A helical surface that mixes exposed hydrocarbon with charge poses an awkward chemical problem: a binder has to cover the greasy side chains without stranding the lysines and carboxylates beside them. The site on this DUF86 domain-containing protein from Bacillota was such a surface, with tyrosines in the adjoining loops.

The target sequence was: MVNRNVIIRRIQKAQEYLDFLKQIKNEYNLKEFKSDPKVYGSSERFLHLAIEALMDIGNHIIADENLGKVEYYSDIPKILYENKYIGEELRDVFIKIIGFRNILVHDYIDINLDLVFEVIDKNLTDIEEIIKEYGKLI

The starting design, a 76-residue minibinder, was: MKLTELQKRLAVRFAGALNELSERDKRESQREFREALEALGKVVPSTFIASFIIHMIKYPNKNPERALARFIREVL

The two are predicted to dock like this:
């Protein structure tokens, strides 16, 4: 009901952000990407929002099912793994995706555009796999 | 591709700092990540650092030396 509809809506938003990022991957090389502030600005924002949606969905599941306490964002994939919602490899990948999100929010200036482009080029499948696992729950 | 011993040591430190930032995002881990990033950035290009982060996302490893060893073998 209400929690399920919230989760569905957040999954849909995460997929929308992911679809935008896939389009950027297909249309731009690194040089083109870095030369257009509208492209890299929106890409960084949508990537950040996609990752936050994954964490928010996980928080909702943990709270709704009373699965444990979340002190650090990395507790989300750990608790989901312990309760058999995700596998061990995806837990560890999800923890690193959260580390990447922490890099973005703390504004480590010199590598953020290179890093955003590389994640778009190489790690969208990891984000998509987490979304797919969440979709199995609804 | 061959890294100097300094590059290896600083890359190992950086991988450990990323592990801590991923696990516990707090002032101490943020400070160490910033310092490790700055030190590594003096001896490798930013594209090295980006590629290393991406590889560590794809192939997480709590042991920083093993994370670097895999990156060297598969990317460099």
């Amino acid at each position: 009901m209400v929690n399920r509809n919230v989760i569905i809506r957040r999954i849909q938003k995460a997929q929308e952000y992911l679809d935008f990022l896939k389009q950027i991957k297909n249309e731009y090389n690194l040089k083109e990407f870095k030369s257009d502030p509208k492209v890299y600005g929106s890409s960084e924002r949508f990537l950040h929002l996609a990752i936050e949606a994954l964490m928010d969905i996980g928080n909702h599941i943990i709270a709704d099912e009373n699965l444990g306490k979340v002190e650090y964002y990395s507790d989300i994939p750990k608790i989901l793994y312990e309760n058999k919602y995700i596998g061990e490899e995806l837990r560890d990948v999800f923890i690193k995706i959260i580390g990447f999100r922490n890099i973005l929010v703390h504004d480590y200036i010199d590598i953020n555009l290179d890093l955003v482009f590389e994640v778009i080029d190489k790690n969208l499948t990891d984000i998509e796999e987490i979304i797919k696992e969440y979709g199995k729950l609804i | 591709m061959k890294l100097t011993e300094l590059q290896k040591r600083l890359a190992v430190r950086f991988a450990g700092a990323l592990n801590e930032l991923s696990e516990r995002d707090k002032r101490e881990s943020q400070r160490e990540f910033r310092e490790a990033l700055e030190a590594l950035g003096k001896v490798v290009p930013s594209t090295f650092i980006a590629s290393f982060i991406i590889h560590m996302i794809k192939y997480p490893n709590k042991n920083p030396e093993r994370a670097l060893a895999r990156f060297i073998r598969e990317v460099l």

All structures and binding effects described here were computed, and none was measured.

In the starting model, binder helix 1 lay against target I95, K96 and N102, and the loop after it reached target Y72 and H106. Helix 2 covered target I103, Y108 and I111, while helix 3 ran along the target from D114 to D126. Each mutant was made from, and compared with, the best design so far, which I call the template.

For predicted binding to the target, L18F was very harmful. In helix 1 of the template, the leucine rested against target K96, whose long methylene chain offers a nonpolar surface. The larger, more rigid phenylalanine may have been hard to accommodate in this particular sequence, but the mutant could not be placed reliably on the target, so no contacts supported that guess.

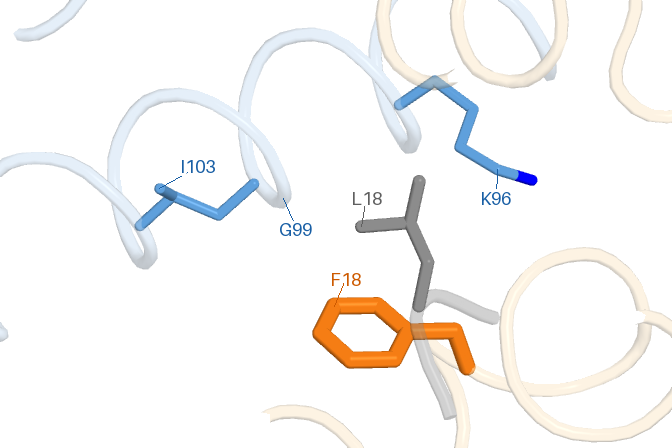
L18F is overlaid on the template's pose near target K96, G99 and I103, with the old side chain gray, the new one orange and target residues blue. Here and below, any dashes link polar atoms that lie close in one sampled model; only those that persist from model to model count as bonds in the text.

The thing to know about L18F with I54S is that the pair greatly weakened the modelled interaction. Binder I54, on helix 3, had nestled among target L115, E118, V119 and K122, a space that a small, polar serine would fill poorly. No trustworthy complex emerged, however, and since L18F was damaging alone, the serine's share was unclear.

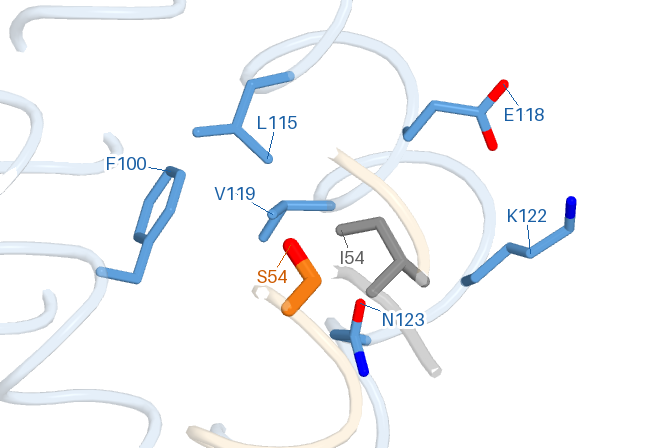
I54S is superimposed on the template's pose among target F100, L115, E118, V119, K122 and N123.

When L18F and N19G were made together, predicted binding fell steeply. Both original residues met target K96, the leucine through packing and the asparagine through a hydrogen bond. Glycine has no side chain to supply that bond, and any room it freed for the neighboring ring did not yield a dependable binding mode.

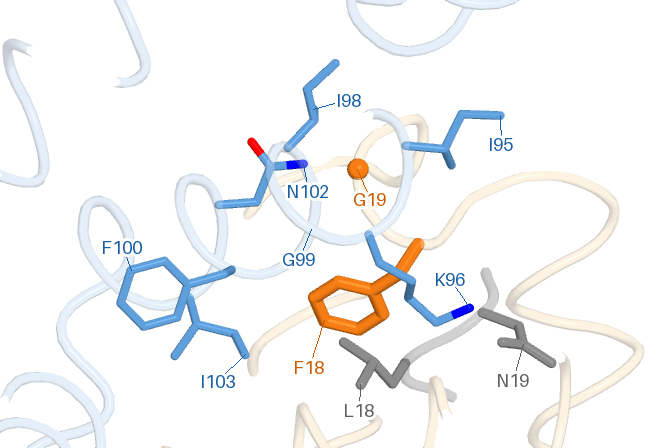
L18F and N19G are laid onto the template's pose beside target residues including I95, K96, G99 and I103.

N19G on its own registered a drop in computed affinity. The mutant's position on the target was uncertain, but two costs seemed plausible: losing the side-chain hydrogen bond to target K96, and loosening helix 1 with a flexible glycine.

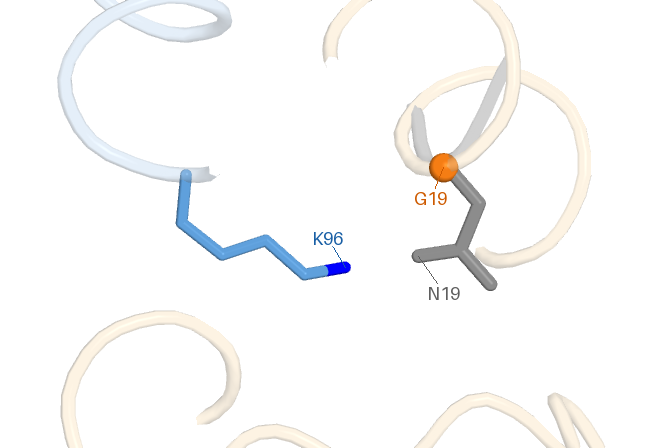
N19G is shown beside target K96.

For binding, the combination of F33Y and N61D was predicted to be strongly detrimental. Binder F33, on helix 2, lay against target I103 and Y108, whereas N61, in a binder loop, only grazed target K96. Burying a new hydroxyl against a nonpolar patch could be expensive, but with no reliable structure and neither swap tested alone, I could not assign the blame.

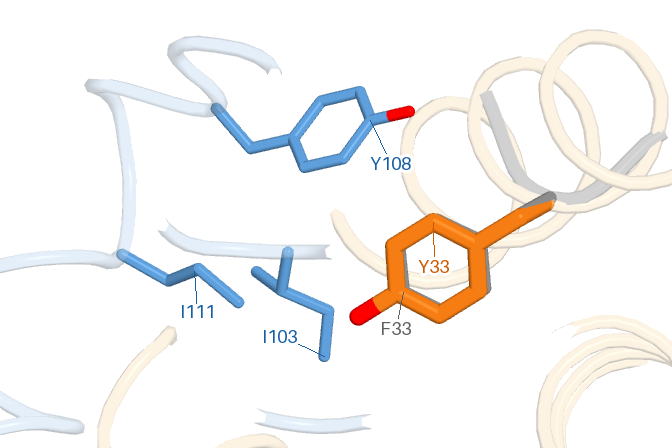
F33Y is shown with target I103, Y108 and I111.

The main point about D25L with I54N is that it severely weakened the predicted interaction. From its loop, binder D25 had touched target N102 and H106 and hydrogen-bonded to the histidine, which a leucine side chain cannot do. Asparagine at binder position 54 put an amide where hydrocarbon had met target L115 and V119. Either mismatch might have accounted for the loss, though the model settled on no clear arrangement.

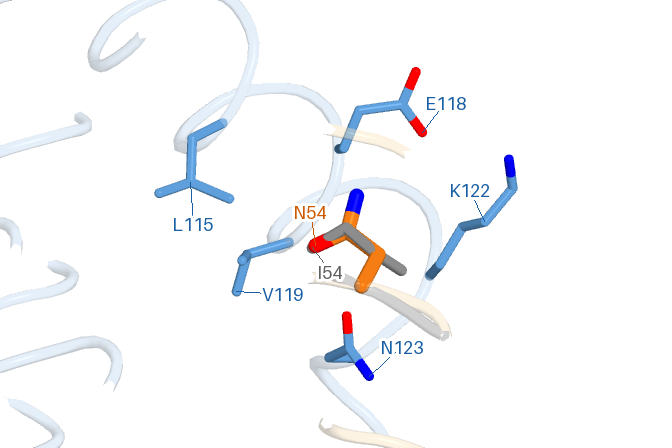
I54N is overlaid on the template's pose with target L115, E118, V119, K122 and N123.

With P60K in the binder, expected binding went down. The proline sat in the loop after helix 3, tucked against target D92, V93 and K96. A lysine might in principle have paired with the aspartate, but there was no credible pose to show it. I suspected that the compact, rigid ring suited this spot better than a long, mobile chain.

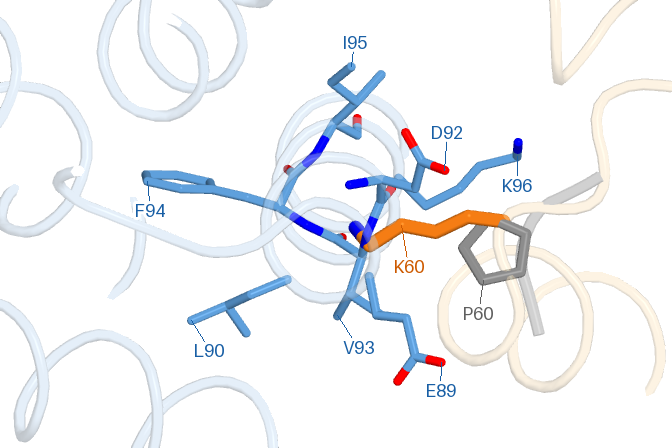
P60K is laid onto the template's pose near target residues including E89, D92, V93 and K96.

R24P came back with much lower computed affinity. Binder R24, in the loop after helix 1, had leaned on target Y72, as arginines often do with aromatic rings. Proline would shorten that reach and restrict the backbone, perhaps reshaping the loop, although the mutant's placement was too doubtful to tell. The starting design remained the template.

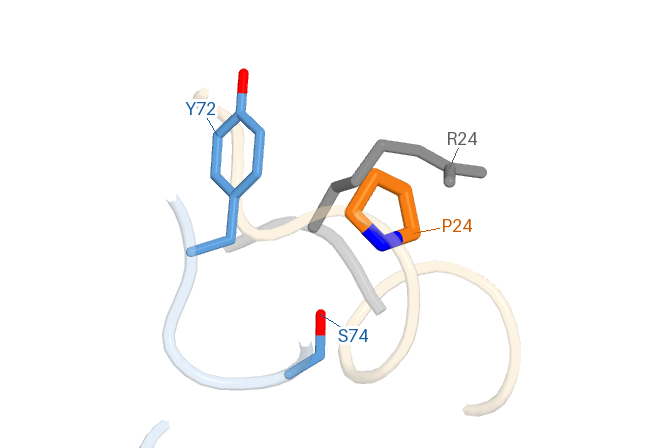
R24P is shown with target Y72 and S74.

For predicted binding to the target, K26T was highly beneficial. The lysine, in the loop between binder helices 1 and 2, had only brushed target Y72, whereas the threonine packed against it. A short, branched side chain probably offered the ring a steadier surface at less cost in lost motion. K26T was carried forward, and this mutant became the template.

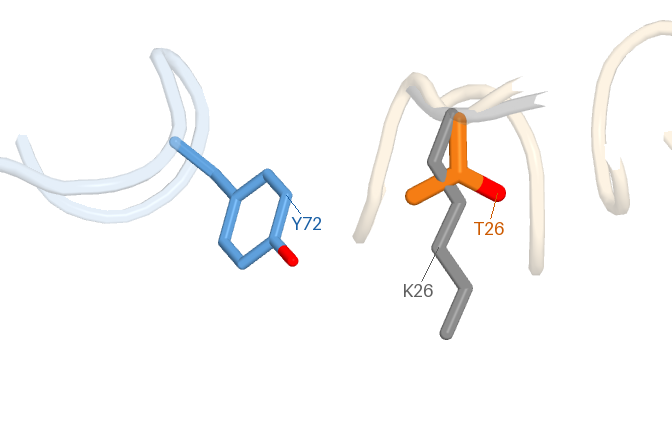
K26T is shown beside target Y72.

What mattered about I54L with P60Q was that it greatly weakened the computed interaction. Binder L54 kept target L115, E118 and V119 but lost the isoleucine's contacts with K122 and N123, while binder Q60 kept target D92 and V93 but let go of K96. Elsewhere, binder L18 came off target K96, binder D25 stopped packing against target H106, and the salt bridge from binder K58 to target D126 broke. The two swaps together apparently disturbed how the whole binder sat.

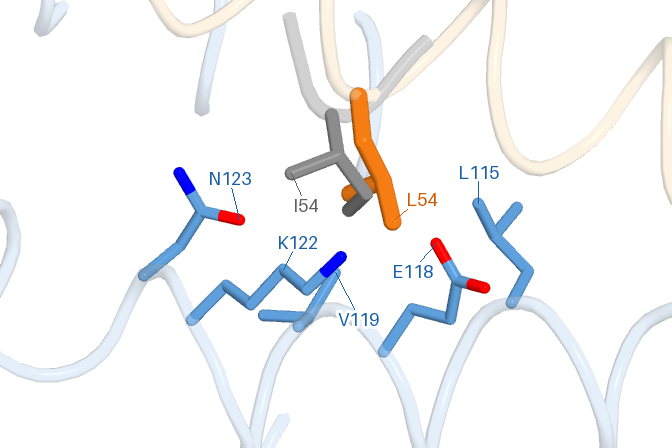
I54L is shown among target L115, E118, V119, K122 and N123.

When S22L was combined with I54L, modelled binding dropped sharply. On helix 1, binder S22 had touched target I95, but its replacement met G99 and I103. Binder L54 lay against target F100, L115 and E118, giving up V119, K122 and N123. Binder L18 also moved from target K96 to I103, and the hydrogen bonds from binder N19 to target K96 and binder D25 to target H106 disappeared. The new greasy contacts seemed a poor exchange, though neither swap was isolated.

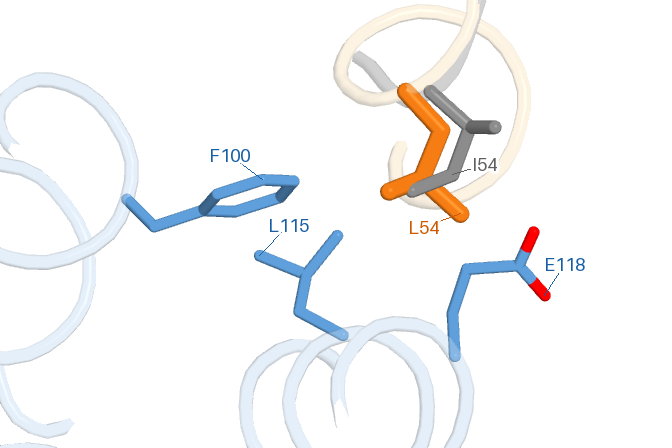
I54L is shown with target F100, L115 and E118, with the old binder laid onto the new pose.

N19G, now on the template carrying T26, registered a fall in predicted affinity. The asparagine's hydrogen bond to target K96 was gone, and glycine made no lasting contact in its place. That agreed with the earlier result, without separating the value of the bond from glycine's tendency to destabilize a helix.

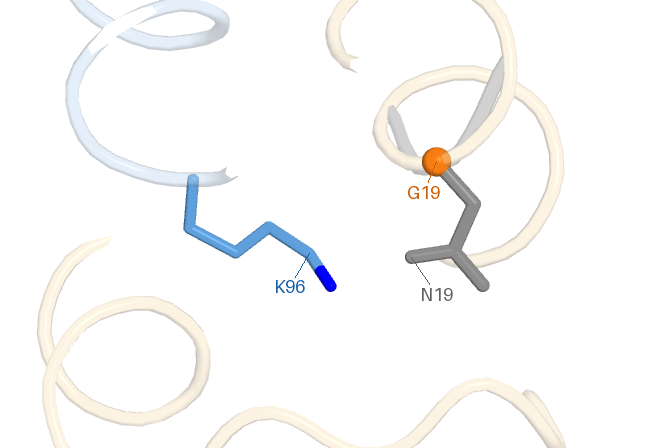
N19G is drawn next to target K96.

For modelled binding, S46W was harmful. The serine on helix 3 had hydrogen-bonded to target D114, while the tryptophan lay against target N112 instead. Binder L37 lost target Y108, and binder I49 lost target I111, suggesting that the bulky indole propped this part of the interface open.

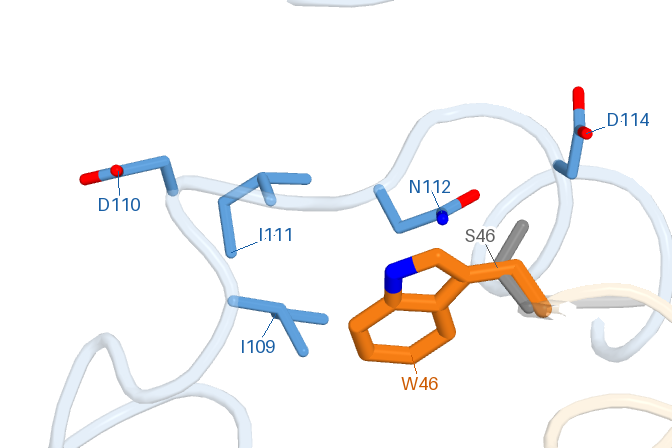
S46W is shown with target I109, D110, I111, N112 and D114.

The thing to know about E23Q is that it greatly weakened the predicted interaction. At the end of binder helix 1, the backbone hydrogen bond to target S74 survived, but the salt bridge to target K78 became a hydrogen bond from a neutral amide. Since the two side chains are nearly the same shape, the lost charge was the likeliest cause in this template, although that local change hardly explained the size of the drop.

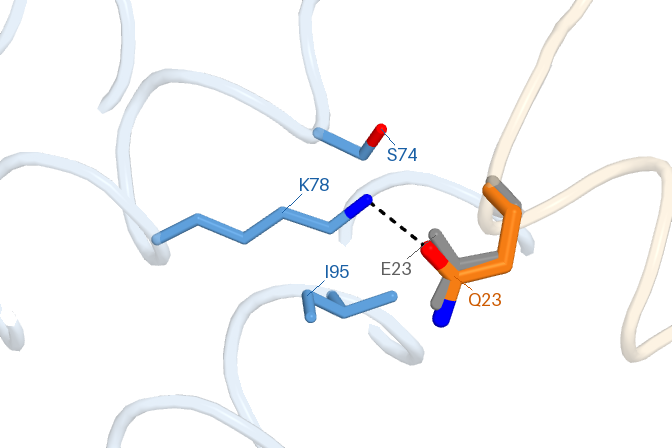
E23Q is shown with target S74, K78 and I95.

Once P60F was made, expected binding went far down. The phenylalanine touched target D92 and K96 but missed V93, which the proline had also covered. Farther away, packing was lost between binder L18 and target K96 and between binder D25 and target H106. Taken with the lysine and glutamine mutants, this suggested that proline's shape and hold on the backbone mattered more than hydrophobicity.

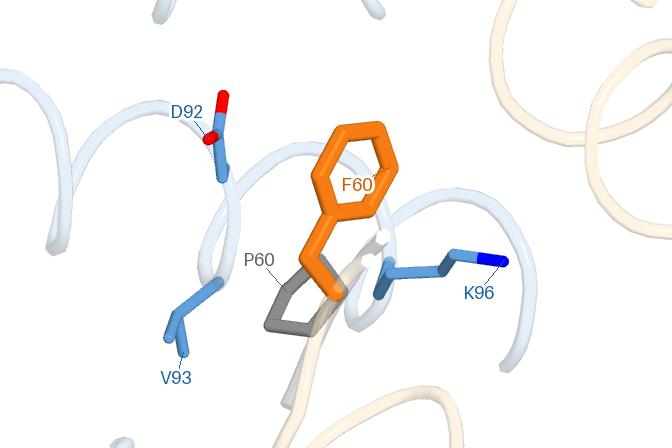
P60F is shown against target D92, V93 and K96.

K58R returned a much lower computed affinity. At the end of binder helix 3, the lysine had hydrogen-bonded to target T125 and the backbone of K122, and formed a salt bridge with D126. Arginine paired with target E118 instead, close to the like charge of K122, and the binder adopted a different pose. Its broad guanidinium group apparently could not stand in for a compact ammonium tip.

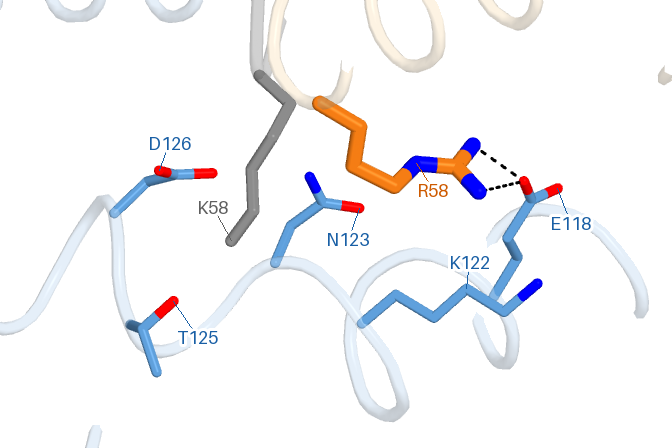
K58R is shown with target E118, K122, N123, T125 and D126.

For predicted binding to the target, L18F with R27E was highly beneficial. Binder F18 kept the leucine's contact with target K96 and extended over G99 and I103, where glycine's lack of a side chain plausibly left room for a ring. Binder position 27, on helix 2, made no persistent target contact as either arginine or glutamate.

It was tempting to credit the ring, but L18F alone had badly hurt the starting design. T26, E27 or both may have let it settle, or the charge reversal may have helped independently in a way the contacts did not reveal. Both swaps were carried into the template.

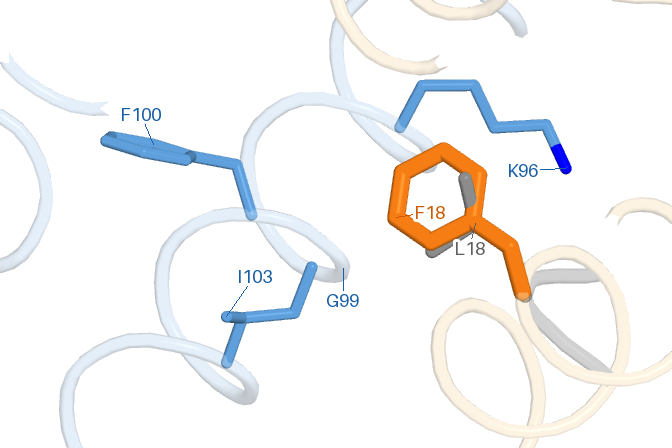
L18F is shown with target K96, G99, F100 and I103.

The point about E23Q on this template is that it left the predicted interaction about the same, and the swap was not kept. As before, the backbone bond to target S74 held and the salt bridge to target K78 became a hydrogen bond, so the contacts did not explain the differing outcomes. Perhaps the extra packing from binder F18, or the negative charge of binder E27, made the bridge less necessary.

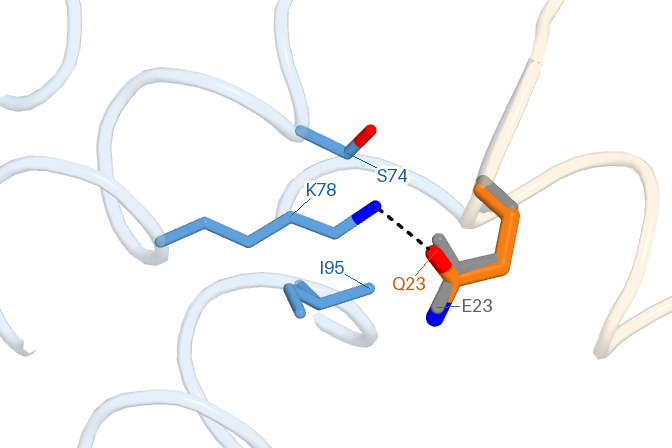
E23Q is drawn beside target S74, K78 and I95.

The best design overall carried L18F, K26T and R27E. It ranked far above the start in predicted binding, and its interface was modelled with confidence.

Its sequence was: MKLTELQKRLAVRFAGAFNELSERDTEESQREFREALEALGKVVPSTFIASFIIHMIKYPNKNPERALARFIREVL

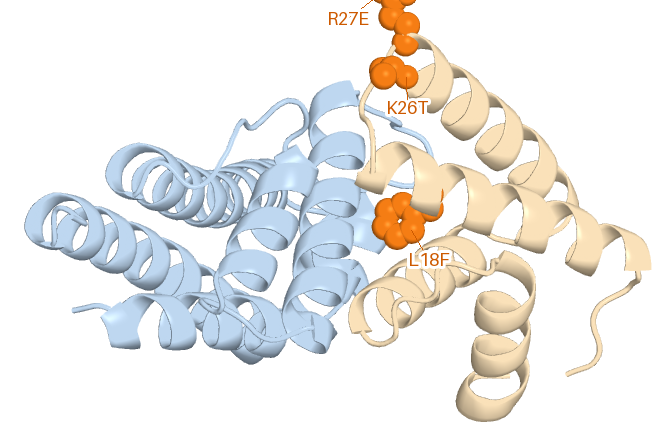
The whole final complex is shown with the target pale blue, the binder pale orange and the side chains changed by L18F, K26T and R27E as orange spheres.

Taken together, the predictions favored closely fitted nonpolar side chains along the target's helices: binder F33 against target I103 and Y108, binder I54 against target E118, V119, K122 and N123, and binder P60 against target D92, V93 and K96. The case for the proline was the most direct, since positions 33 and 54 changed only alongside other swaps. An aromatic ring at binder position 18, over target K96, G99 and I103, was favored only in the company of T26 and E27. At target Y72, the models preferred a short, branched threonine at binder position 26, with R24 retained nearby.

Around that packing, the predictions favored polar partners of suitable size: binder N19 for target K96, binder S46 for target D114, binder K58 for target D126 and, less directly tested, binder D25 for target H106. Glutamate at binder position 23 was the safer partner for target K78, though its value depended on the surrounding sequence. The models argued against glycine at binder position 19, proline at 24, a bulky ring at 46, arginine at 58 and giving up the proline at 60.